# Designing a nanobody against bacterial inorganic diphosphatase

An arginine stands out at this site on bacterial inorganic diphosphatase, set in a loop between acidic residues and a hydrophobic patch. The binder is a 126-residue nanobody, and both chains are numbered sequentially, without an antibody scheme.

Target: MNTRASRLSDLDPIDSANECINVVIETPRGARTKLAYDRERAAFVVKKVLPQGMSFPFDFGFIPSTAGDDGDPLDVLVLMDEPVPIGTVVPSRLIGVIEAVQTEKDGEEEENHRIIAVSEACELFAQVRKLADLPDAVTAQIEHFFISYNEQAGKKFEPTARSGRKRAEKILEQGRRRRGHRGRKKARAERSR

Starting nanobody: EVQLLESGGGLVQAGDSLRLSCAASGRTFVFYDMGWFRQAPGKEREFVAAIDLGGSITYYADSVKGRFTISRDNAKNTVYLQMNSLKPEDTAIYYCAALPLFYSPGGVSAKDVEYWGQGTQVTVSS

Modelled complex:
């Protein structure tokens, strides 16, 4: 038993045994109910139910011990043969990123990139090494999912680029640096309570 | 860019079984959930069954649940519909369908289907 991490969001972002990333799955492929990990509760909570006929196209989760501009861990779609239960840690390799800008209800724009990865255990997509290896129609459907998903919440999601593995790695490293800085601040604050 | 070709239809009697096959061509088959729809004379095309790209998650219309079984063989690029205990009400043209990724298989309307097969006739006599 590893007693080092009590929260899924604090796990190592890197699986050094397989030289890939760890992704914690929040919402499995096919689910209409979006789930998100609540760090404070150490539990998964319901965020919303998607409209009838709309579901996640692939397993959706986060890279632990990372932070985006908004302070939340980096989101990842994981290509995989079968959906997995929530909270499963899936060693995955990065293949690219859908870069996007999201306009919130109040009109504020934020970067909202979607990292794309393939599970190391995946057989169906073993030959997919880069985002360009996906048929254009498949990538377009992923983009349309997020566009529709955000419209239902009164938000605008605008894809701006489909970028490769190197860009995804840069986003990952930036997210690791942000979390390392924030992690030190949180640990100091938690001890002072 | 997925081409779908159904086979296995025919004339059978009520209570009989029949197995439909859908051969898919094109390199993108593994990226799609797959389904079967049917169209009875004078009716709109209706959902019958769906199976996710991995093969483990299935959905059925209430009218066929417990009698029909959908399966897929990704190595052969083939989808199957095993139809048991057939009724005259099952008479229809059966269509294989490639489903869009962002909808659940059971929630897809015929208008949202990405690729259709040509259809195969199933006729169940009383």
């Amino acid at each position: 038993m590893n007693t080092r991490a009590s929260r899924l969001s604090d796990l190592d972002p890197i699986d050094s045994a397989n030289e890939c990333i760890n992704v914690v799955i929040e919402t499995p492929r096919g689910a209409r109910t979006k789930l998100a990990y609540d760090r404070e509760r150490a539990a998964f909570v319901v965020k919303k139910v998607l409209p009838q006929g709309m579901s996640f196209p692939f397993d959706f989760g986060f890279i632990p011990s990372t932070a985006g501009d908004d302070g939340d861990p980096l989101d990842v779609l994981v290509l995989m043969d079968e959906p997995v239960p929530i909270g499963t840690v899936v060693p995955s390799r990065l293949i690219g990123v859908i870069e996007a800008v999201q306009t919130e209800k109040d009109g504020e724009e934020e970067e909202n990139h979607r990292i794309i990865a393939v599970s190391e255990a995946c057989e169906l997509f073993a030959q997919v090494r880069k985002l360009a290896d996906l048929p254009d129609a498949v990538t377009a459907q992923i983009e349309h999912f997020f566009i529709s998903y955000n419209e239902q919440a009164g938000k605008k999601f605008e894809p701006t680029a489909r970028s490769g593995r190197k860009r995804a790695e840069k986003i990952l490293e930036q997210g690791r640096r942000r979390r390392g800085h924030r992690g030190r601040k949180k640990a100091r604050a938690e001890r002072s309570r | 860019e997925v081409q779908l070709l159904e086979s296995g239809g025919g004339l059978v009697q009520a209570g009989d079984s029949l197995r439909l096959s859908c051969a898919a061509s094109g390199r993108t088959f593994v990226f799609y959930d797959m389904g079967w729809f049917r169209q009875a004379p004078g009716k709109e095309r209706e959902f019958v069954a769906a199976i996710d790209l991995g093969g483990s998650i299935t959905y059925y219309a209430d009218s066929v649940k417990g009698r029909f079984t959908i399966s897929r063989d990704n190595a052969k690029n083939t989808v199957y519909l095993q139809m048991n205990s057939l009724k005259p009400e099952d008479t229809a043209i059966y269509y294989c369908a490639a489903l869009p990724l962002f909808y659940s298989p059971g929630g897809v309307s015929a208008k949202d289907v990405e690729y259709w097969g040509q259809g195969t006739q199933v006729t169940v006599s009383s």

Every structure and binding effect here is a computed estimate, and none has been measured.

Initially, the binder's CDR1 covers the hydrophobic patch around target F125 and P135, CDR2 meets target R29 and E82, and CDR3 reaches target S55, Q141 and F145. Each variant is compared with the parent sequence, meaning the best design so far. Swaps always refer to the binder.

## 1. F31M+P105S

This variant brings a predicted loss of affinity. In the parent, F31 of CDR1 nestles among target F125, V128, L134, P135 and V138, while P105 of CDR3 makes no lasting contact. The variant has no reliable placement. Losing the ring or loosening CDR3 could be responsible.

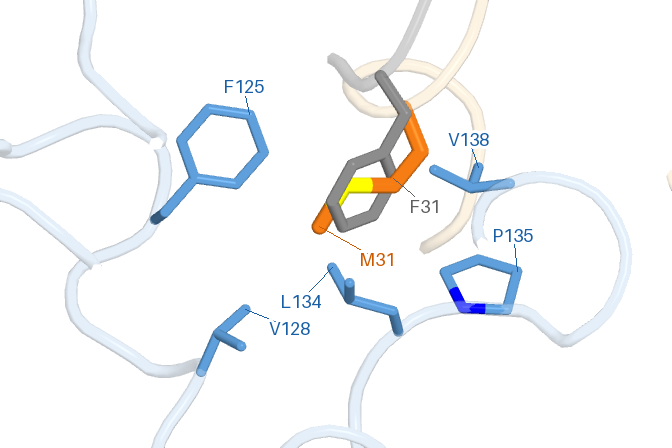
F31M beside target F125, V128, L134, P135 and V138, with the old side chain gray, the new one orange and target residues blue. Only one of the repeated predictions is pictured each time, with dashes for its possible hydrogen bonds; a bond that most other predictions lack is treated as absent in the text.

## 2. Y32F+G107S

The variant's predicted affinity seems about the same as the parent's. Y32 in CDR1 only grazes target A137 and Q141, and F32 still grazes Q141. CDR3 position 107 brushes target G53 either way. Both swaps look peripheral in this pose, and neither is kept.

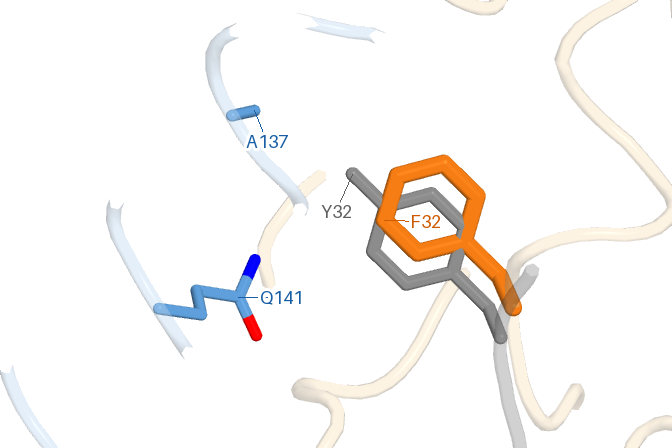
Y32F near target A137 and Q141.

## 3. V30S+S104G

With this pair, modelled binding goes down. V30 in CDR1 rests against target L124, and S104 in CDR3 skims target G53, M54 and S55. No dependable pose emerges. Serine offers less hydrophobic surface and glycine adds flexibility, so either might hurt.

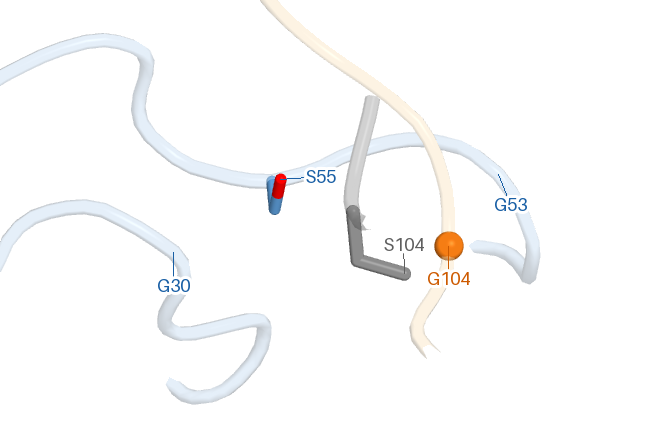
S104G near target G30, G53 and S55.

## 4. F31M

F31M alone appears to compromise predicted binding. The phenylalanine's fit between target F125 and V138 gives way to an uncertain pose. Flexible methionine presumably fills this patch less well with the rest of the binder unchanged. It could account for variant 1 without any help from P105S.

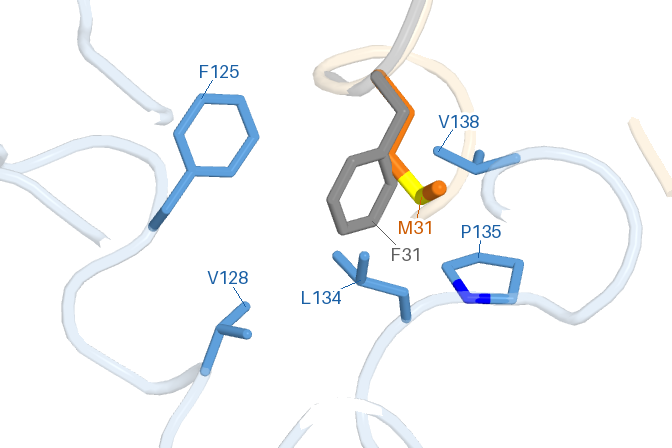
F31M overlaid on the parent's pose, with target F125, V128, L134, P135 and V138.

## 5. V30S+S56T

Think of this pair as a downgrade to expected binding. V30 touches target L124, and S56 in CDR2 hydrogen-bonds to target E82. Threonine retains a hydroxyl, yet the complex cannot be placed with confidence. V30S now features in two losses, making it a suspect, though it is never tested alone.

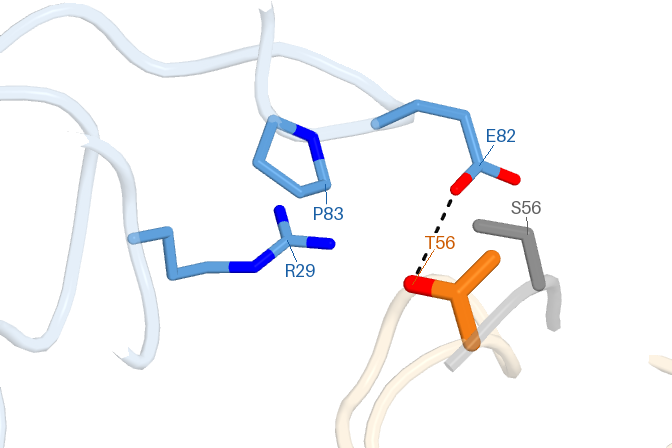
S56T near target R29, E82 and P83.

## 6. D52N+G54I

These CDR2 swaps likely disfavor complex formation in the model. D52 forms a salt bridge with target R29, albeit near the like-charged target E82. G54 lies close to target R29, D81, E82 and L124. The new pose is unresolved. Asparagine gives up the charge pairing, and isoleucine may be too bulky for the glycine's space.

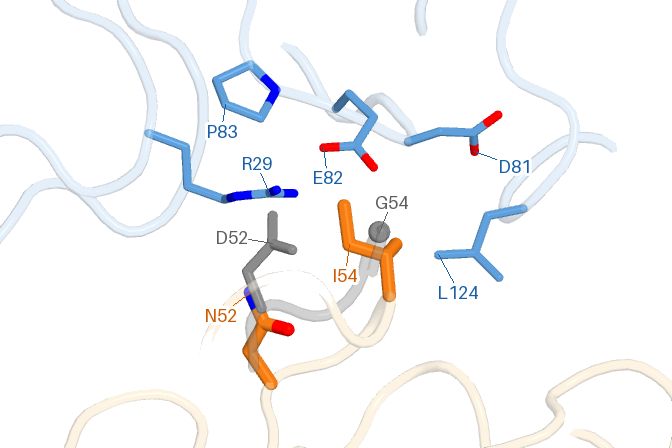
D52N and G54I with target R29, D81, E82, P83 and L124.

## 7. D52R+L101V

The result is a predicted affinity loss. D52R puts a positive charge where the parent pairs with target R29. L101V shortens a CDR3 side chain that contacts target F58, V138 and Q141. With no trustworthy pose to inspect, repulsion and poorer packing are both plausible.

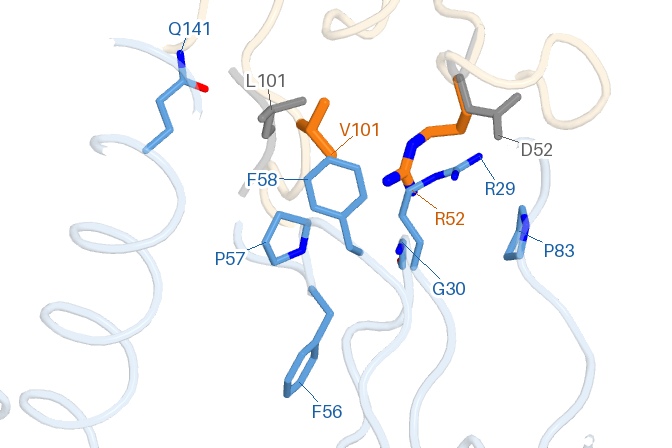
D52R and L101V overlaid on the parent's pose, with target R29, P57, F58 and Q141 among the residues drawn.

## 8. S104G+G107S

Compared with the parent, this variant seems to have lower predicted affinity. Both CDR3 positions touch the loop around target G53 only lightly, which hardly explains why the pose becomes uncertain. G107S is tolerated in variant 2, while S104G also appears in variant 3, so suspicion leans toward the added glycine and its effect on loop shape.

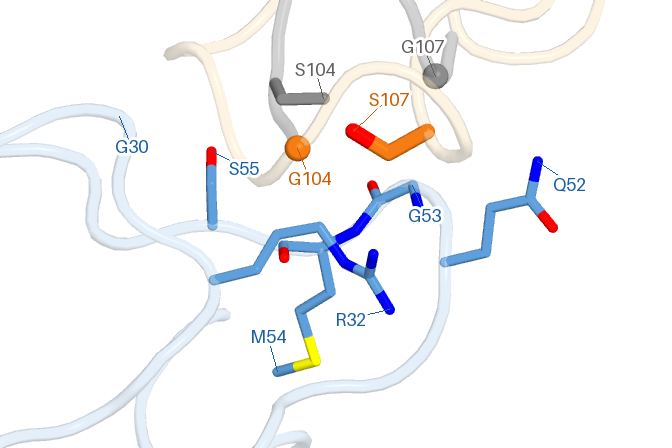
S104G and G107S overlaid on the parent's pose, with target G53, M54, S55 and their neighbours.

## 9. L53R+P100Q

Here computed binding goes down. L53 in CDR2 leans on target R29 and F125, and P100 in CDR3 just reaches target Q141. No convincing arrangement is found. A new arginine may be repelled by target R29, and removing proline may relax CDR3.

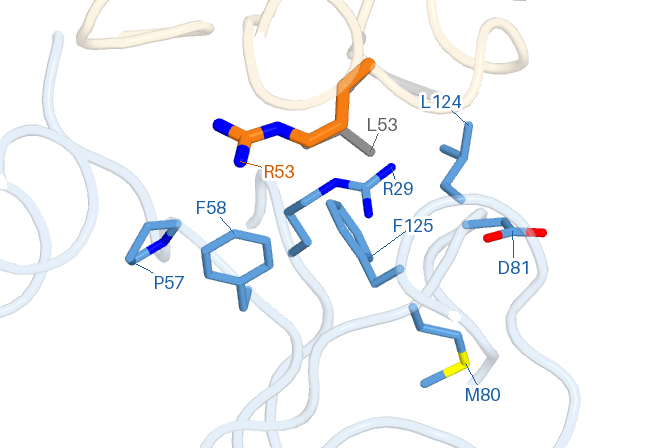
L53R overlaid on the parent's pose, with target R29, M80, L124, F125 and nearby residues.

## 10. F31M+L53Y

This pair appears to boost predicted binding greatly and becomes the parent sequence. Y53 keeps the leucine's contacts with target R29 and F125, adds target L124, and hydrogen-bonds to target R29 and the backbone of target M80. M31 retains target F125, V128 and P135 but lets go of L134 and V138.

The pose shifts too. Binder Y32 now meets target P135, binder P100 meets target A137, and binder I57 moves from target P83 to R29. Binder D52 escapes the nearby charge of target E82, while binder L101 loses its packing against target Q141.

Only L53Y separates this design from variant 4, so tyrosine makes the difference when M31 is present. Its ring and hydroxyl probably suit a spot that is both hydrophobic and polar. Whether methionine itself helps remains unknown.

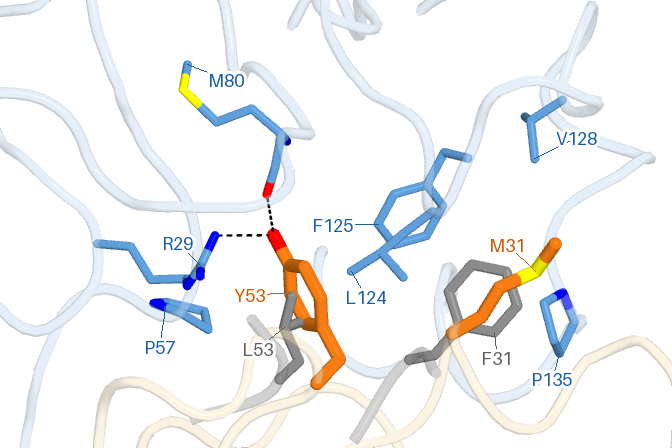
F31M and L53Y with target R29, P57, M80, L124, F125, V128 and P135.

## 11. V30P+D112L

Count this pair as an upgrade to predicted binding, and both swaps carry forward. P30 preserves the contact with target L124 and may stiffen CDR1. In CDR3, D112 has no stable partner, whereas L112 lies against target Q141. Binder S104 also gains a hydrogen bond to the backbone of target G53. The benefit cannot be assigned to either swap alone.

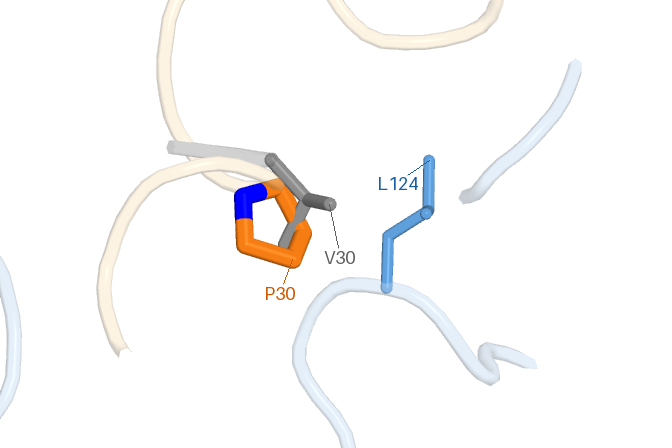
V30P beside target L124.

## 12. F102I

F102I likely favors the modelled complex and joins the parent sequence. At the start, this CDR3 phenylalanine engaged target S55 and F145, but in the current parent it only skirts target P57 and Q141. Isoleucine just brushes P57. Meanwhile, binder S56 loses its hydrogen bond to target E82, and binder Y103 loses contact with target S148. These contacts do not explain the gain.

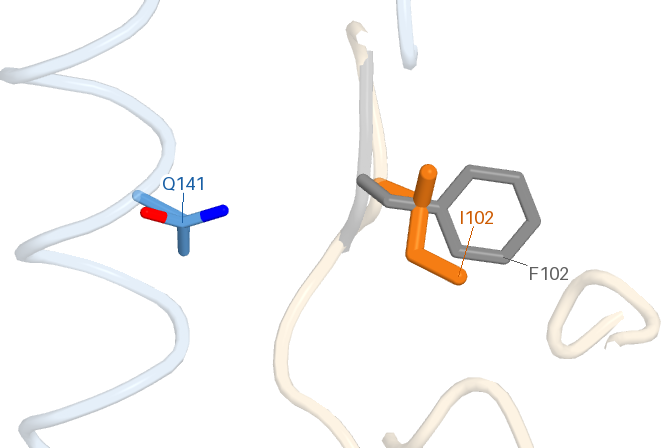
F102I near target Q141.

## 13. Y103P

This swap gives a large predicted loss of affinity. Y103 in CDR3 spreads across target M54, P57, H144 and F145 and makes a backbone-to-backbone hydrogen bond with target S55. Proline, which lacks both the aromatic ring and a backbone NH, merely rests against S55.

Binder L101 also trades its backbone hydrogen bond to target Q141 for packing, and binder P30 and P105 lose their target contacts. New contacts from binder Y53 to target F58 and binder S56 to target E82 evidently do not compensate.

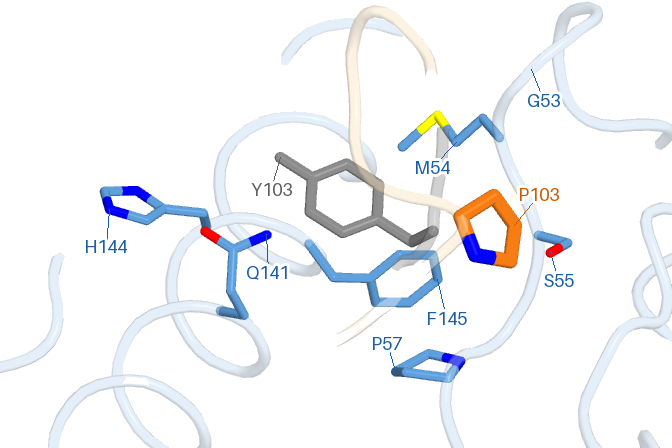
Y103P with target G53, M54, S55, P57, Q141, H144 and F145.

## 14. Y53V

Predicted affinity seems far lower than the parent's. Valine cannot make the tyrosine's hydrogen bonds to target R29 and M80, and is probably too short to span target L124 and F125. The binder no longer settles into a credible pose, which supports Y53 as an anchor.

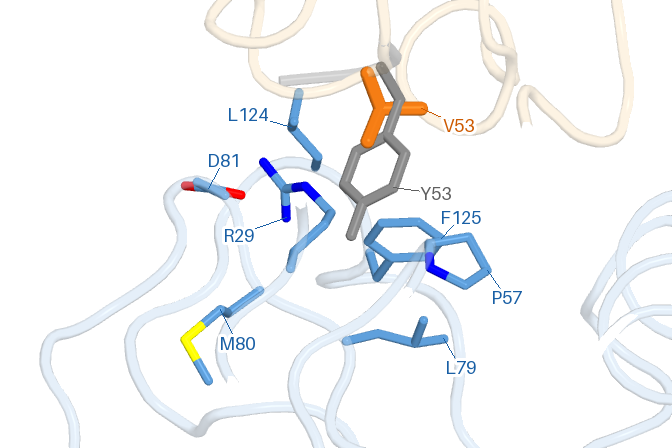
Y53V overlaid on the parent's pose, with target R29, M80, L124, F125 and surrounding residues.

## 15. Y32E+L112R

With these swaps, expected binding drops sharply. Y32 lies against target P135 and L112 against target Q141, and the variant's placement is unreliable. Both swaps put charges into packing positions, a plausible cost that cannot be divided between them.

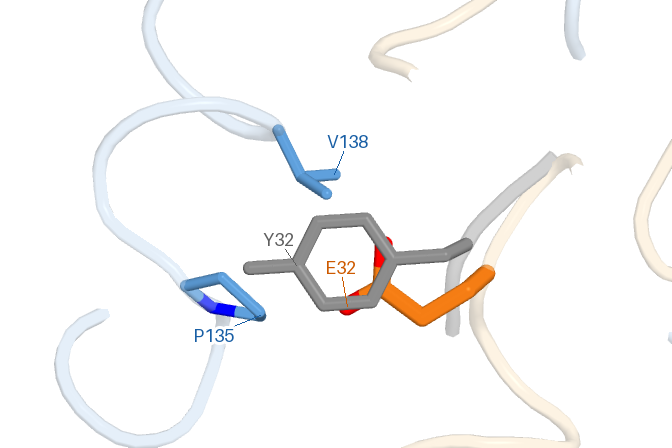
Y32E overlaid on the parent's pose, with target P135 and V138.

## What this target wants from a binder

The best design is variant 12, carrying V30P+F31M+L53Y+F102I+D112L. It has a confidently modelled interface and is predicted to bind far better than the start.

Final nanobody: EVQLLESGGGLVQAGDSLRLSCAASGRTFPMYDMGWFRQAPGKEREFVAAIDYGGSITYYADSVKGRFTISRDNAKNTVYLQMNSLKPEDTAIYYCAALPLIYSPGGVSAKLVEYWGQGTQVTVSS

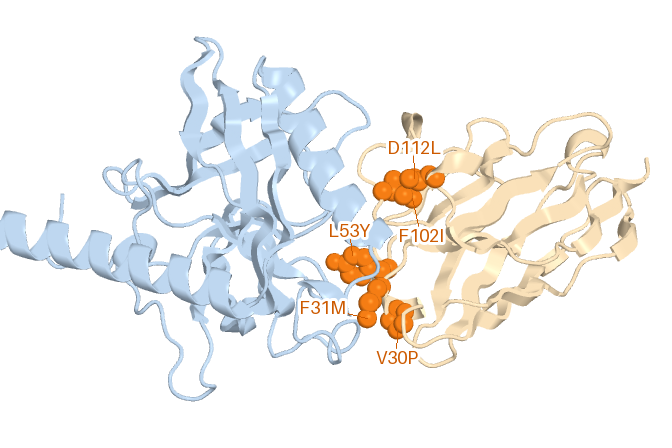
The final complex, with the target pale blue, the binder pale orange and changed side chains as orange spheres.

The predictions favor two tyrosine anchors on the binder. Y53 combines packing with hydrogen bonds to target R29 and M80, next to the salt bridge from binder D52. Y103 covers target M54, P57, H144 and F145 while pairing its backbone with target S55.

Around these, the models favor uncharged, largely hydrophobic binder side chains. P30, M31 and Y32 cover the target's L124 to P135 patch, although methionine is supported only alongside Y53. P100, L101 and L112 line the target helix around Q141, and isoleucine is preferred to phenylalanine at 102.

The clearest swaps to avoid are valine at 53 and proline at 103. Evidence from paired swaps also argues, less firmly, against positive charges facing target R29, losing the acid at 52, charges at 32 or 112, serine at 30 and glycine at 104.